# A nanobody against a YopX domain protein

The target is a YopX domain-containing protein from Bacillales, and the sequence used may be just one domain of it.

Target sequence: MVGRNNWNSYFEQKFDGFFIKPYALEKIEKKHSVYESELEDALDDPCWVINKNNKSGPLLPNGVQPEGEVFDIFCETSEGRLLKVVGRLYEGGRFQIITVLPGNKISINERQYYIREKELICSD

The site joins a strand (G17 to F19) and its neighbors D16 and I20 to a helical face bearing acidic E36, E40 and D44 alongside hydrophobic L39 and L43. A loop with P46 and W48 follows the helix. The binder is a 124-residue nanobody.

Starting design: QVQLVESGGSLVQPGGSLRLSCAASGRRLRFGGMGWFRQAPGKEREFVAAIRVLEGPINYADSAKGRFTLSRDNTKNTVYLQMNSLKPDDTAVYYCAASKILTSDVARMNFYYWGQGTQVTVSS

Predicted starting complex, target first:
């Protein structure tokens, strides 16, 4: 019960800033047609939905698993484009964006999760 | 809605000092970078100084080095520009700028949030 509906609170308590490497930003533009301005816009979404991601993510060059927890942020641009922002939350609150997927590359189960949780979070 | 509000612009004699402030308000005020730009009449907007809010050194334009000091408050949502040894060439509208996502060198960072500007006039 606690973990399922508390990821927004958990994340927001620990989160203290977004980072993205230039390489990752270029990749998102080329592979997914998601631009930095869209990402900045979507991250203003007052109704974003956070979910814990159980995938490990890329290893460091020395083969070691990076520290921190992987999360998905589901958020919409002001024009209604749904994005899934995947990143690693490090101790200290740094959230390093790994990739961003547009709505057509988000699974149906994740979209259903987003729709359900968004109504709970933004029931005004 | 994120808003940036500049203050402290005024008329000052050459050799004088001014302190500009930029206060952010709104939701999720966790910027990757904040800084100052200026625009003189008939000229393009130019970079003055910026800071990475979570980490990293302060970057200054060559025209500002040694005379201007950028700092921030404990909340990381207010930045200050201390301007000393002011010259007529410093006359401009000074704009505060911010971005939520830290991507690279702050001097090359794209800024997506802008204030309306504060006028600085250096004249005898």
């Amino acid at each position: 019960m606690v973990g399922r509906n508390n990821w927004n609170s958990y994340f927001e308590q620990k989160f203290d800033g977004f980072f993205i490497k230039p390489y990752a930003l270029e990749k998102i533009e080329k592979k997914h047609s998601v631009y930095e301005s869209e990402l900045e816009d979507a991250l203003d979404d007052p109704c974003w939905v956070i979910n814990k991601n159980n995938k490990s993510g890329p290893l460091l060059p020395n083969g070691v698993q990076p520290e921190g927890e992987v999360f998905d942020i589901f958020c919409e641009t002001s024009e209604g484009r749904l994005l899934k922002v995947v990143g690693r939350l490090y101790e200290g609150g740094r959230f390093q964006i790994i990739t961003v997927l547009p709505g057509n590359k988000i699974s149906i189960n994740e979209r259903q999760y987003y729709i359900r949780e968004k109504e709970l979070i933004c029931s005004d | 809605q994120v808003q940036l509000v500049e203050s402290g612009g005024s008329l000052v004699q050459p050799g004088g000092s001014l302190r500009l402030s930029c206060a952010a308000s709104g939701r999720r005020l966790r910027f990757g970078g904040m800084g100052w730009f200026r625009q003189a009449p008939g000229k393009e907007r130019e970079f003055v100084a910026a800071i990475r809010v979570l980490e990293g050194p302060i970057n200054y334009a060559d025209s500002a080095k040694g005379r201007f000091t950028l700092s921030r408050d404990n909340t990381k949502n207010t930045v200050y520009l201390q301007m000393n040894s002011l010259k007529p060439d410093d006359t401009a509208v000074y704009y505060c700028a911010a971005s939520k996502i830290l991507t690279s060198d702050v001097a090359r960072m794209n800024f997506y949030y802008w204030g309306q500007g504060t006028q600085v006039t250096v004249s005898s």

Both chains are numbered sequentially, without an antibody numbering scheme. At the start, the binder's CDR1 reaches target D16 and the P46 loop, CDR2 touches the strand, and CDR3 spans strand and helix. Nothing here is measured: every structure and outcome comes from a prediction model.

## CDR1 and the flanks of CDR3

With R28->E/Y112->N, the binder is predicted to hold the target far less firmly than the starting design does. Binder R28 originally hydrogen bonds to the backbone of target D45 and P46 and leans on P46 and W48, while binder Y112 covers target E40. The mutant cannot be placed reliably, so its contacts are unknown. A new carboxylate near an acidic loop and the loss of a broad ring are both plausible costs.

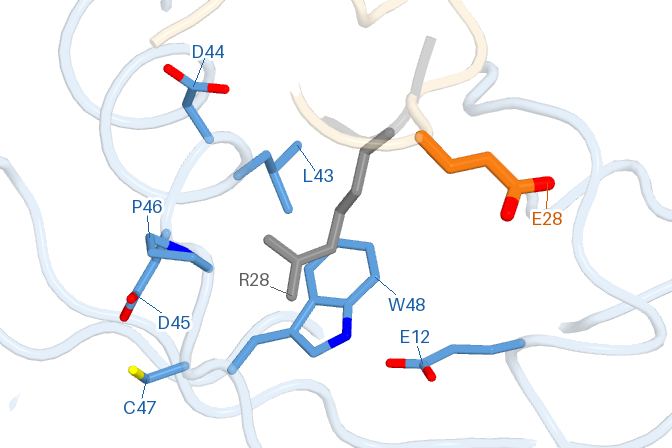
R28->E near target D45, P46 and W48, with the old side chain gray, the new one orange and target residues blue. In every panel, a dashed line is a polar contact in that particular model; the discussion ignores those that don't recur across predictions.

The next mutant, R30->Y/S99->Y/Y113->N, greatly hurts predicted binding. In the starting design, binder R30 forms a salt bridge with target D16, S99 hydrogen bonds to target E40, and Y113 rests against target D44. No dependable arrangement emerges for the mutant. Tyrosine cannot reproduce the ion pair at 30 and may crowd position 99, but these effects are not separable.

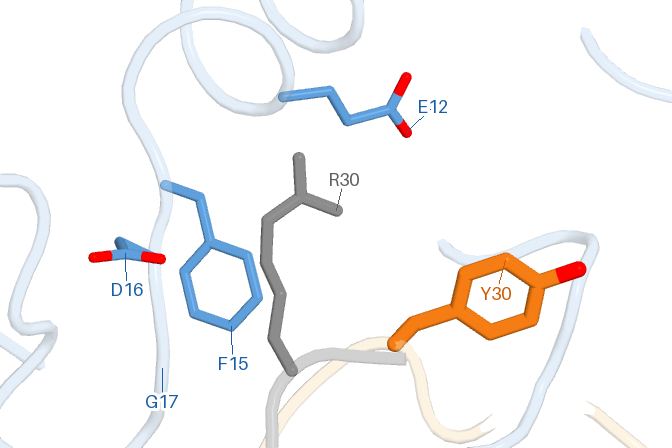
R30->Y beside target F15 and D16.

Relative to the starting design, R30->K/Y113->D strengthens the modelled association. Binder K30 keeps the salt bridge to target D16, though it drops a hydrogen bond to the F15 backbone. Binder D113 sits near the like charges of target E40 and D44, which hardly explains a gain. Compensation may come from nearby, where binder K100 gains a salt bridge to target E40 and Y112 a hydrogen bond to target E36. This becomes the best design so far.

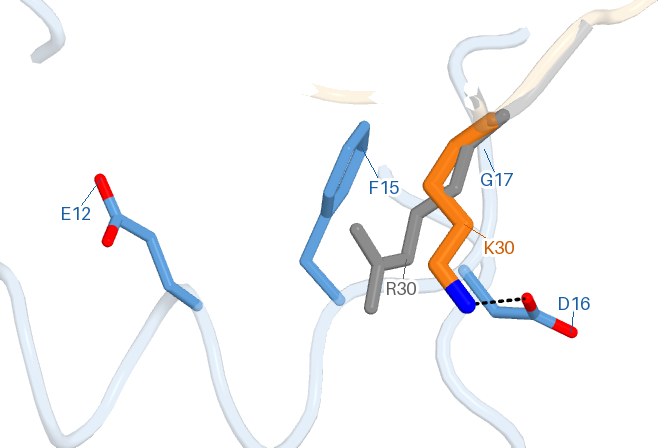
R30->K beside target F15 and D16.

## Position 100 and the CDR1 loop

Should the binder also carry R28->N/L29->G/K100->L, its affinity is expected to fall. Binder N28 gives up the arginine's hold on the target's P46 loop, and G29 only grazes target D16. In CDR3, L100 retains the backbone hydrogen bond to target E40 and contact with L43 and D44, but loses the salt bridges to E40 and D44. Either loss could matter, and the edits are dropped.

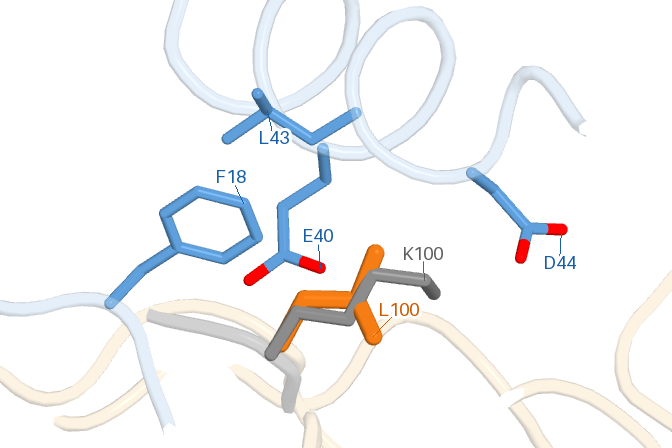
K100->L among target F18, E40, L43 and D44.

Predicted binding after R27->F/K100->P is much weaker, and the model finds no convincing complex. In the best design so far, binder R27 pairs with target E12 and touches P46, while K100 bonds to target E40 through both side chain and backbone. Both charges disappear. Proline also lacks a backbone NH, so it probably forfeits the main-chain bond as well.

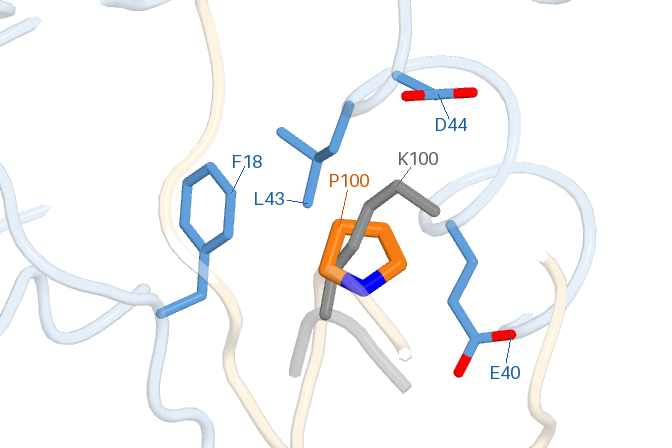
K100->P near target E40, L43 and D44.

## The target's loop, strand and helix

With L29->R/R52->D/L102->I, the binder holds the target more firmly in the prediction. Binder L29 has no lasting contact, whereas R29 hydrogen bonds to the backbone of target D45 and lies against W48. Binder I102 preserves the main-chain pairing with target F18 and I20, and position 52 makes no persistent contact before or after in this comparison. The new arginine is the likeliest contributor, though it is not tested alone. All three edits carry forward.

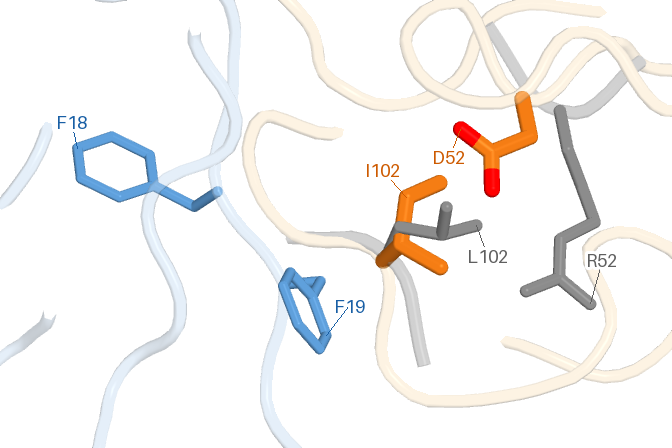
L102->I and R52->D, with target F18 and F19.

The mutant S99->A/Y112->R hurts computed binding severely. Binder A99 cannot make the serine's hydrogen bond to target E40. Binder R112 gains a salt bridge to E40 but no longer reaches E36, which the tyrosine covers along with S37 and E40. Meanwhile, binder K100 loses both its bonds to E40. A new ion pair seems a poor exchange for this network along the helix.

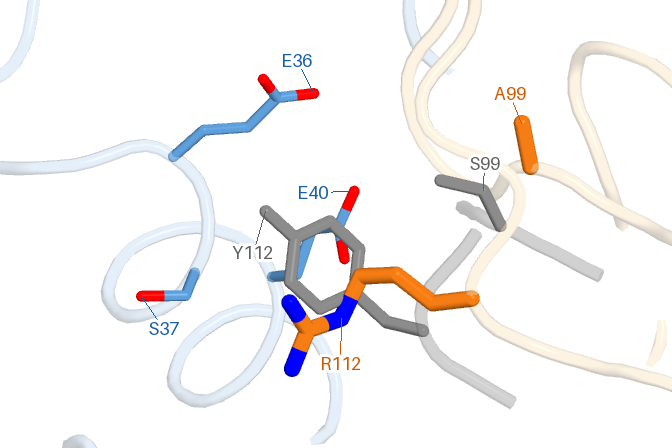
Y112->R and S99->A facing target E36, S37 and E40.

Relative to the best design so far, R27->K/R29->F/L54->K weakens the predicted association. Binder position 27 merely brushes target P46 either way, but F29 loses the arginine's contacts with target D45 and W48. In CDR2, K54 trades the leucine's contacts with target D16, G17 and R94 for a salt bridge to D16. Binder K30 loses its own bridge there, suggesting that the two lysines compete for one partner.

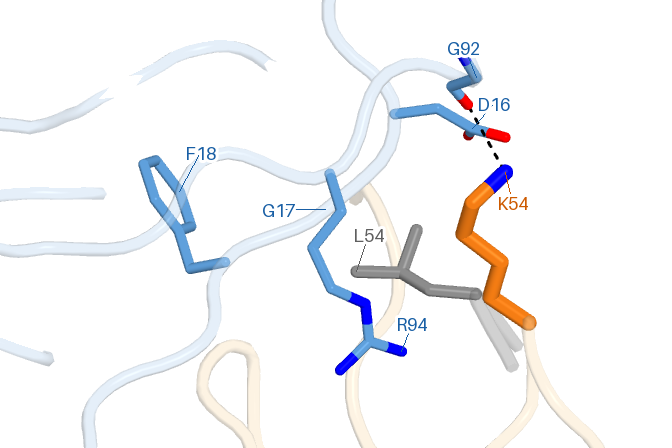
L54->K near target D16, G17 and R94.

## The center of CDR3

Should the binder carry K100->R/I101->S/T103->S, its predicted affinity will fall sharply. Binder I101 normally nestles among target F18, F19, I20, L39, L43 and I97, and T103 touches target I20 and L25. The mutant has no trustworthy bound structure. Since R100 keeps the positive charge, stripping nonpolar surface from the other two positions, especially 101, is the more natural explanation.

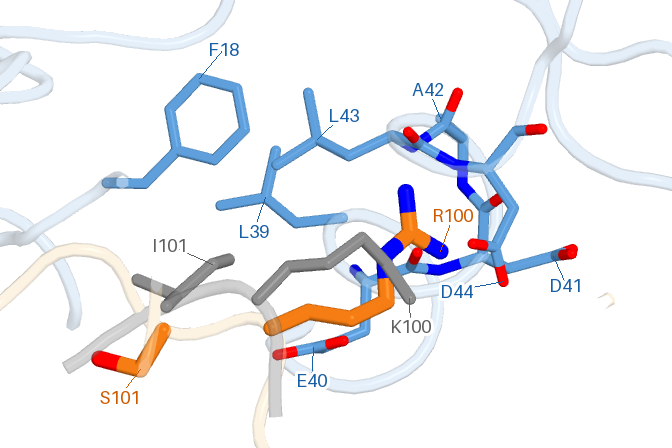
I101->S and K100->R, laid onto the earlier design's pose, near target F18, L39, E40 and L43.

Modelled binding after K30->Y/I101->W/N110->R is far weaker, again without a credible complex. Tryptophan may be too large for the hollow that binder I101 fills. The mutant also removes binder K30's charge opposite target D16 and replaces N110, a hydrogen-bond partner of target E36, so the pocket's size limit remains an inference.

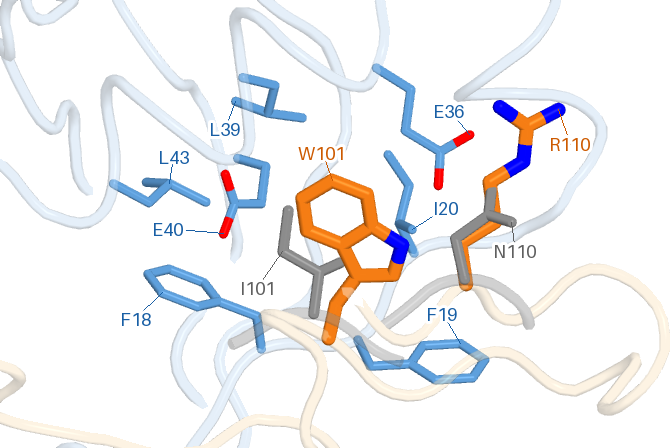
I101->W and N110->R, with target F18, I20, E36, L39 and L43.

With G32->R/K100->G, the binder is expected to hold the target much less firmly, and its placement becomes uncertain. Binder G32 just skirts target F18, where an arginine may not fit. Glycine at 100 removes a side chain that lies along target E40, L43 and D44, and could loosen the loop next to binder I101.

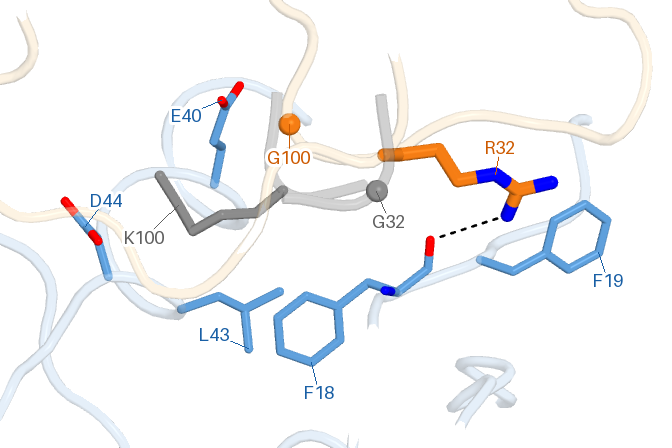
K100->G and G32->R near target F18, E40, L43 and D44.

## CDR3 along the acidic helix

The mutant L54->I/S99->K/Y112->D hurts predicted binding. Binder K99 forms salt bridges with target E36 and E40, but D112 puts a negative charge beside E40 in place of the tyrosine ring, and K100 loses its backbone bond to that glutamate. In CDR2, I54 touches target F19 instead of D16, G17 and R94, and binder E55 loses its pairing with R94. The added ion pairs apparently do not cover these losses.

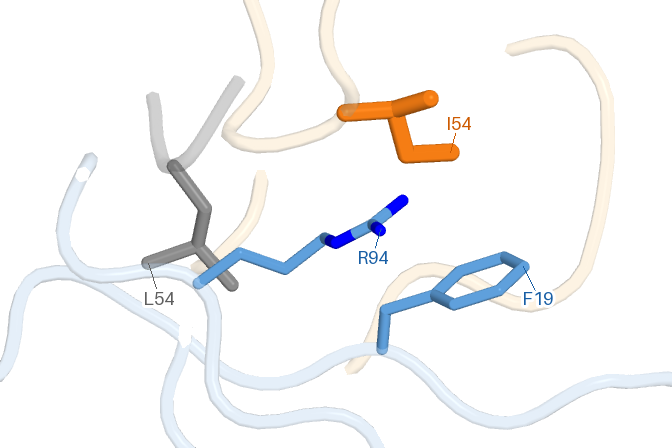
L54->I near target F19 and R94, with the old binder laid onto the new pose.

Relative to the best design so far, K100->L/M109->Q strengthens the computed association. Binder L100 gives up the lysine's salt bridges and a main-chain bond to target F18, yet keeps the backbone bond to E40 and lies against E40, L43 and D44. Binder R27 now pairs with D44, while position 109 makes no stable contact in either form. Position 100 thus seems not to need a charge, and the earlier decline with L100 may owe more to its accompanying CDR1 edits. Both edits are kept.

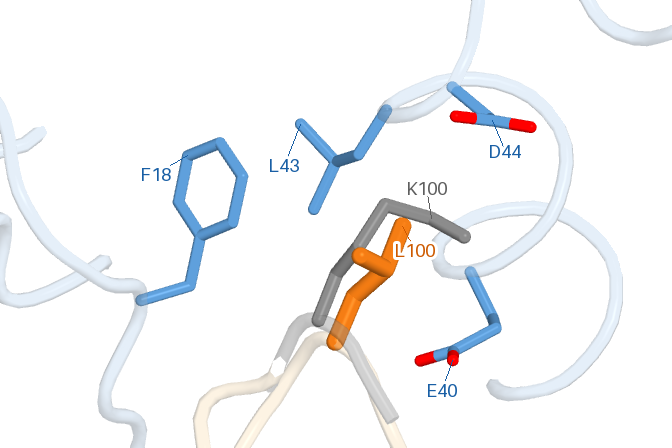
K100->L against target F18, E40, L43 and D44.

Should the binder carry I102->Y/D105->L/N110->H, its affinity is predicted to rise. Binder Y102 maintains the main-chain pairing with target F18 and I20 and the contact with F19, and H110 inherits the hydrogen bond to target E36. The clearest change is L105, which settles against target P22 where the aspartate scarcely reaches. That nonpolar contact may drive the gain, which comes despite binder S99 losing its bond to target E40. This is now the best design so far.

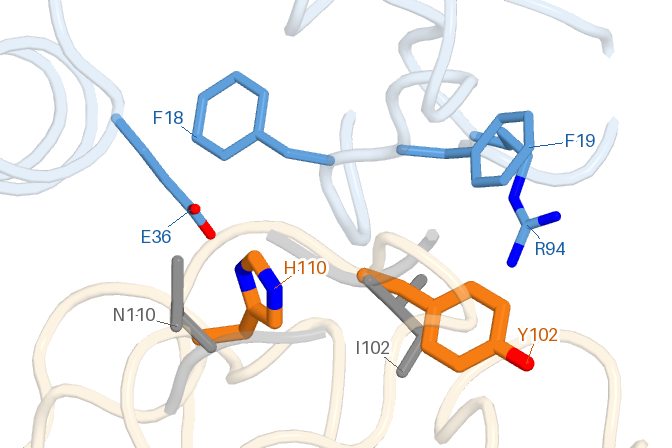
I102->Y and N110->H, with target F18, F19 and E36.

Predicted binding after L100->G/S104->Y/Y112->K is far weaker. Binder G100 loses the leucine's contacts with target F18, L43 and D44 and the backbone bond to E40, while neighboring I101 slips off target F18 and F19. Position 104 only glances target P22 with either side chain. Binder K112 pairs with target E36 and E40, but charge matching again appears unable to make up for a poorer fit.

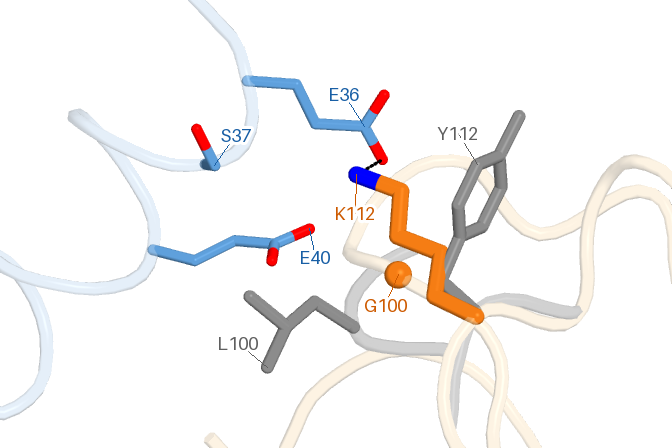
Y112->K and L100->G near target E36, S37 and E40, with the old binder laid onto the new pose.

## The assembled interface

The best design overall carries L29->R/R30->K/R52->D/K100->L/L102->Y/D105->L/M109->Q/N110->H/Y113->D. It is predicted to bind far better than the start, with a confidently modelled interface in which binder D52 also pairs with target R94.

Final design: QVQLVESGGSLVQPGGSLRLSCAASGRRRKFGGMGWFRQAPGKEREFVAAIDVLEGPINYADSAKGRFTLSRDNTKNTVYLQMNSLKPDDTAVYYCAASLIYTSLVARQHFYDWGQGTQVTVSS

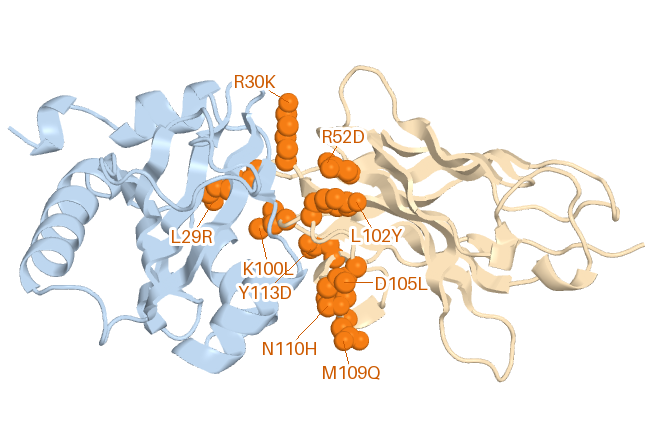
The final complex, with the target pale blue, the binder pale orange and side chains that differ from the start as orange spheres.

## What this target wants

Because edits always come in groups, preferences at single positions are inferences. The predictions favor a nonpolar center in CDR3: isoleucine at binder position 101 between the target's strand and helix, leucine at 100 against target L43, and leucine at 105 on target P22. Position 102 pairs with the target through its backbone and accepts leucine, isoleucine or tyrosine. Along the helix, they favor tyrosine at 112 and a hydrogen-bond partner for target E36 at 110.

Around this center, the favored CDR1 is basic, with arginines at 27 to 29 toward the target's D44 to W48 stretch and lysine at 30 opposite target D16. In CDR2, leucine at 54 is preferred.

The predictions argue against glycine or proline at 100, serine or tryptophan at 101, tyrosine at 30, and replacing the ring at 112. Although the site is acidic, extra salt bridges do not improve predicted binding when they come at the expense of close fit and backbone hydrogen bonds.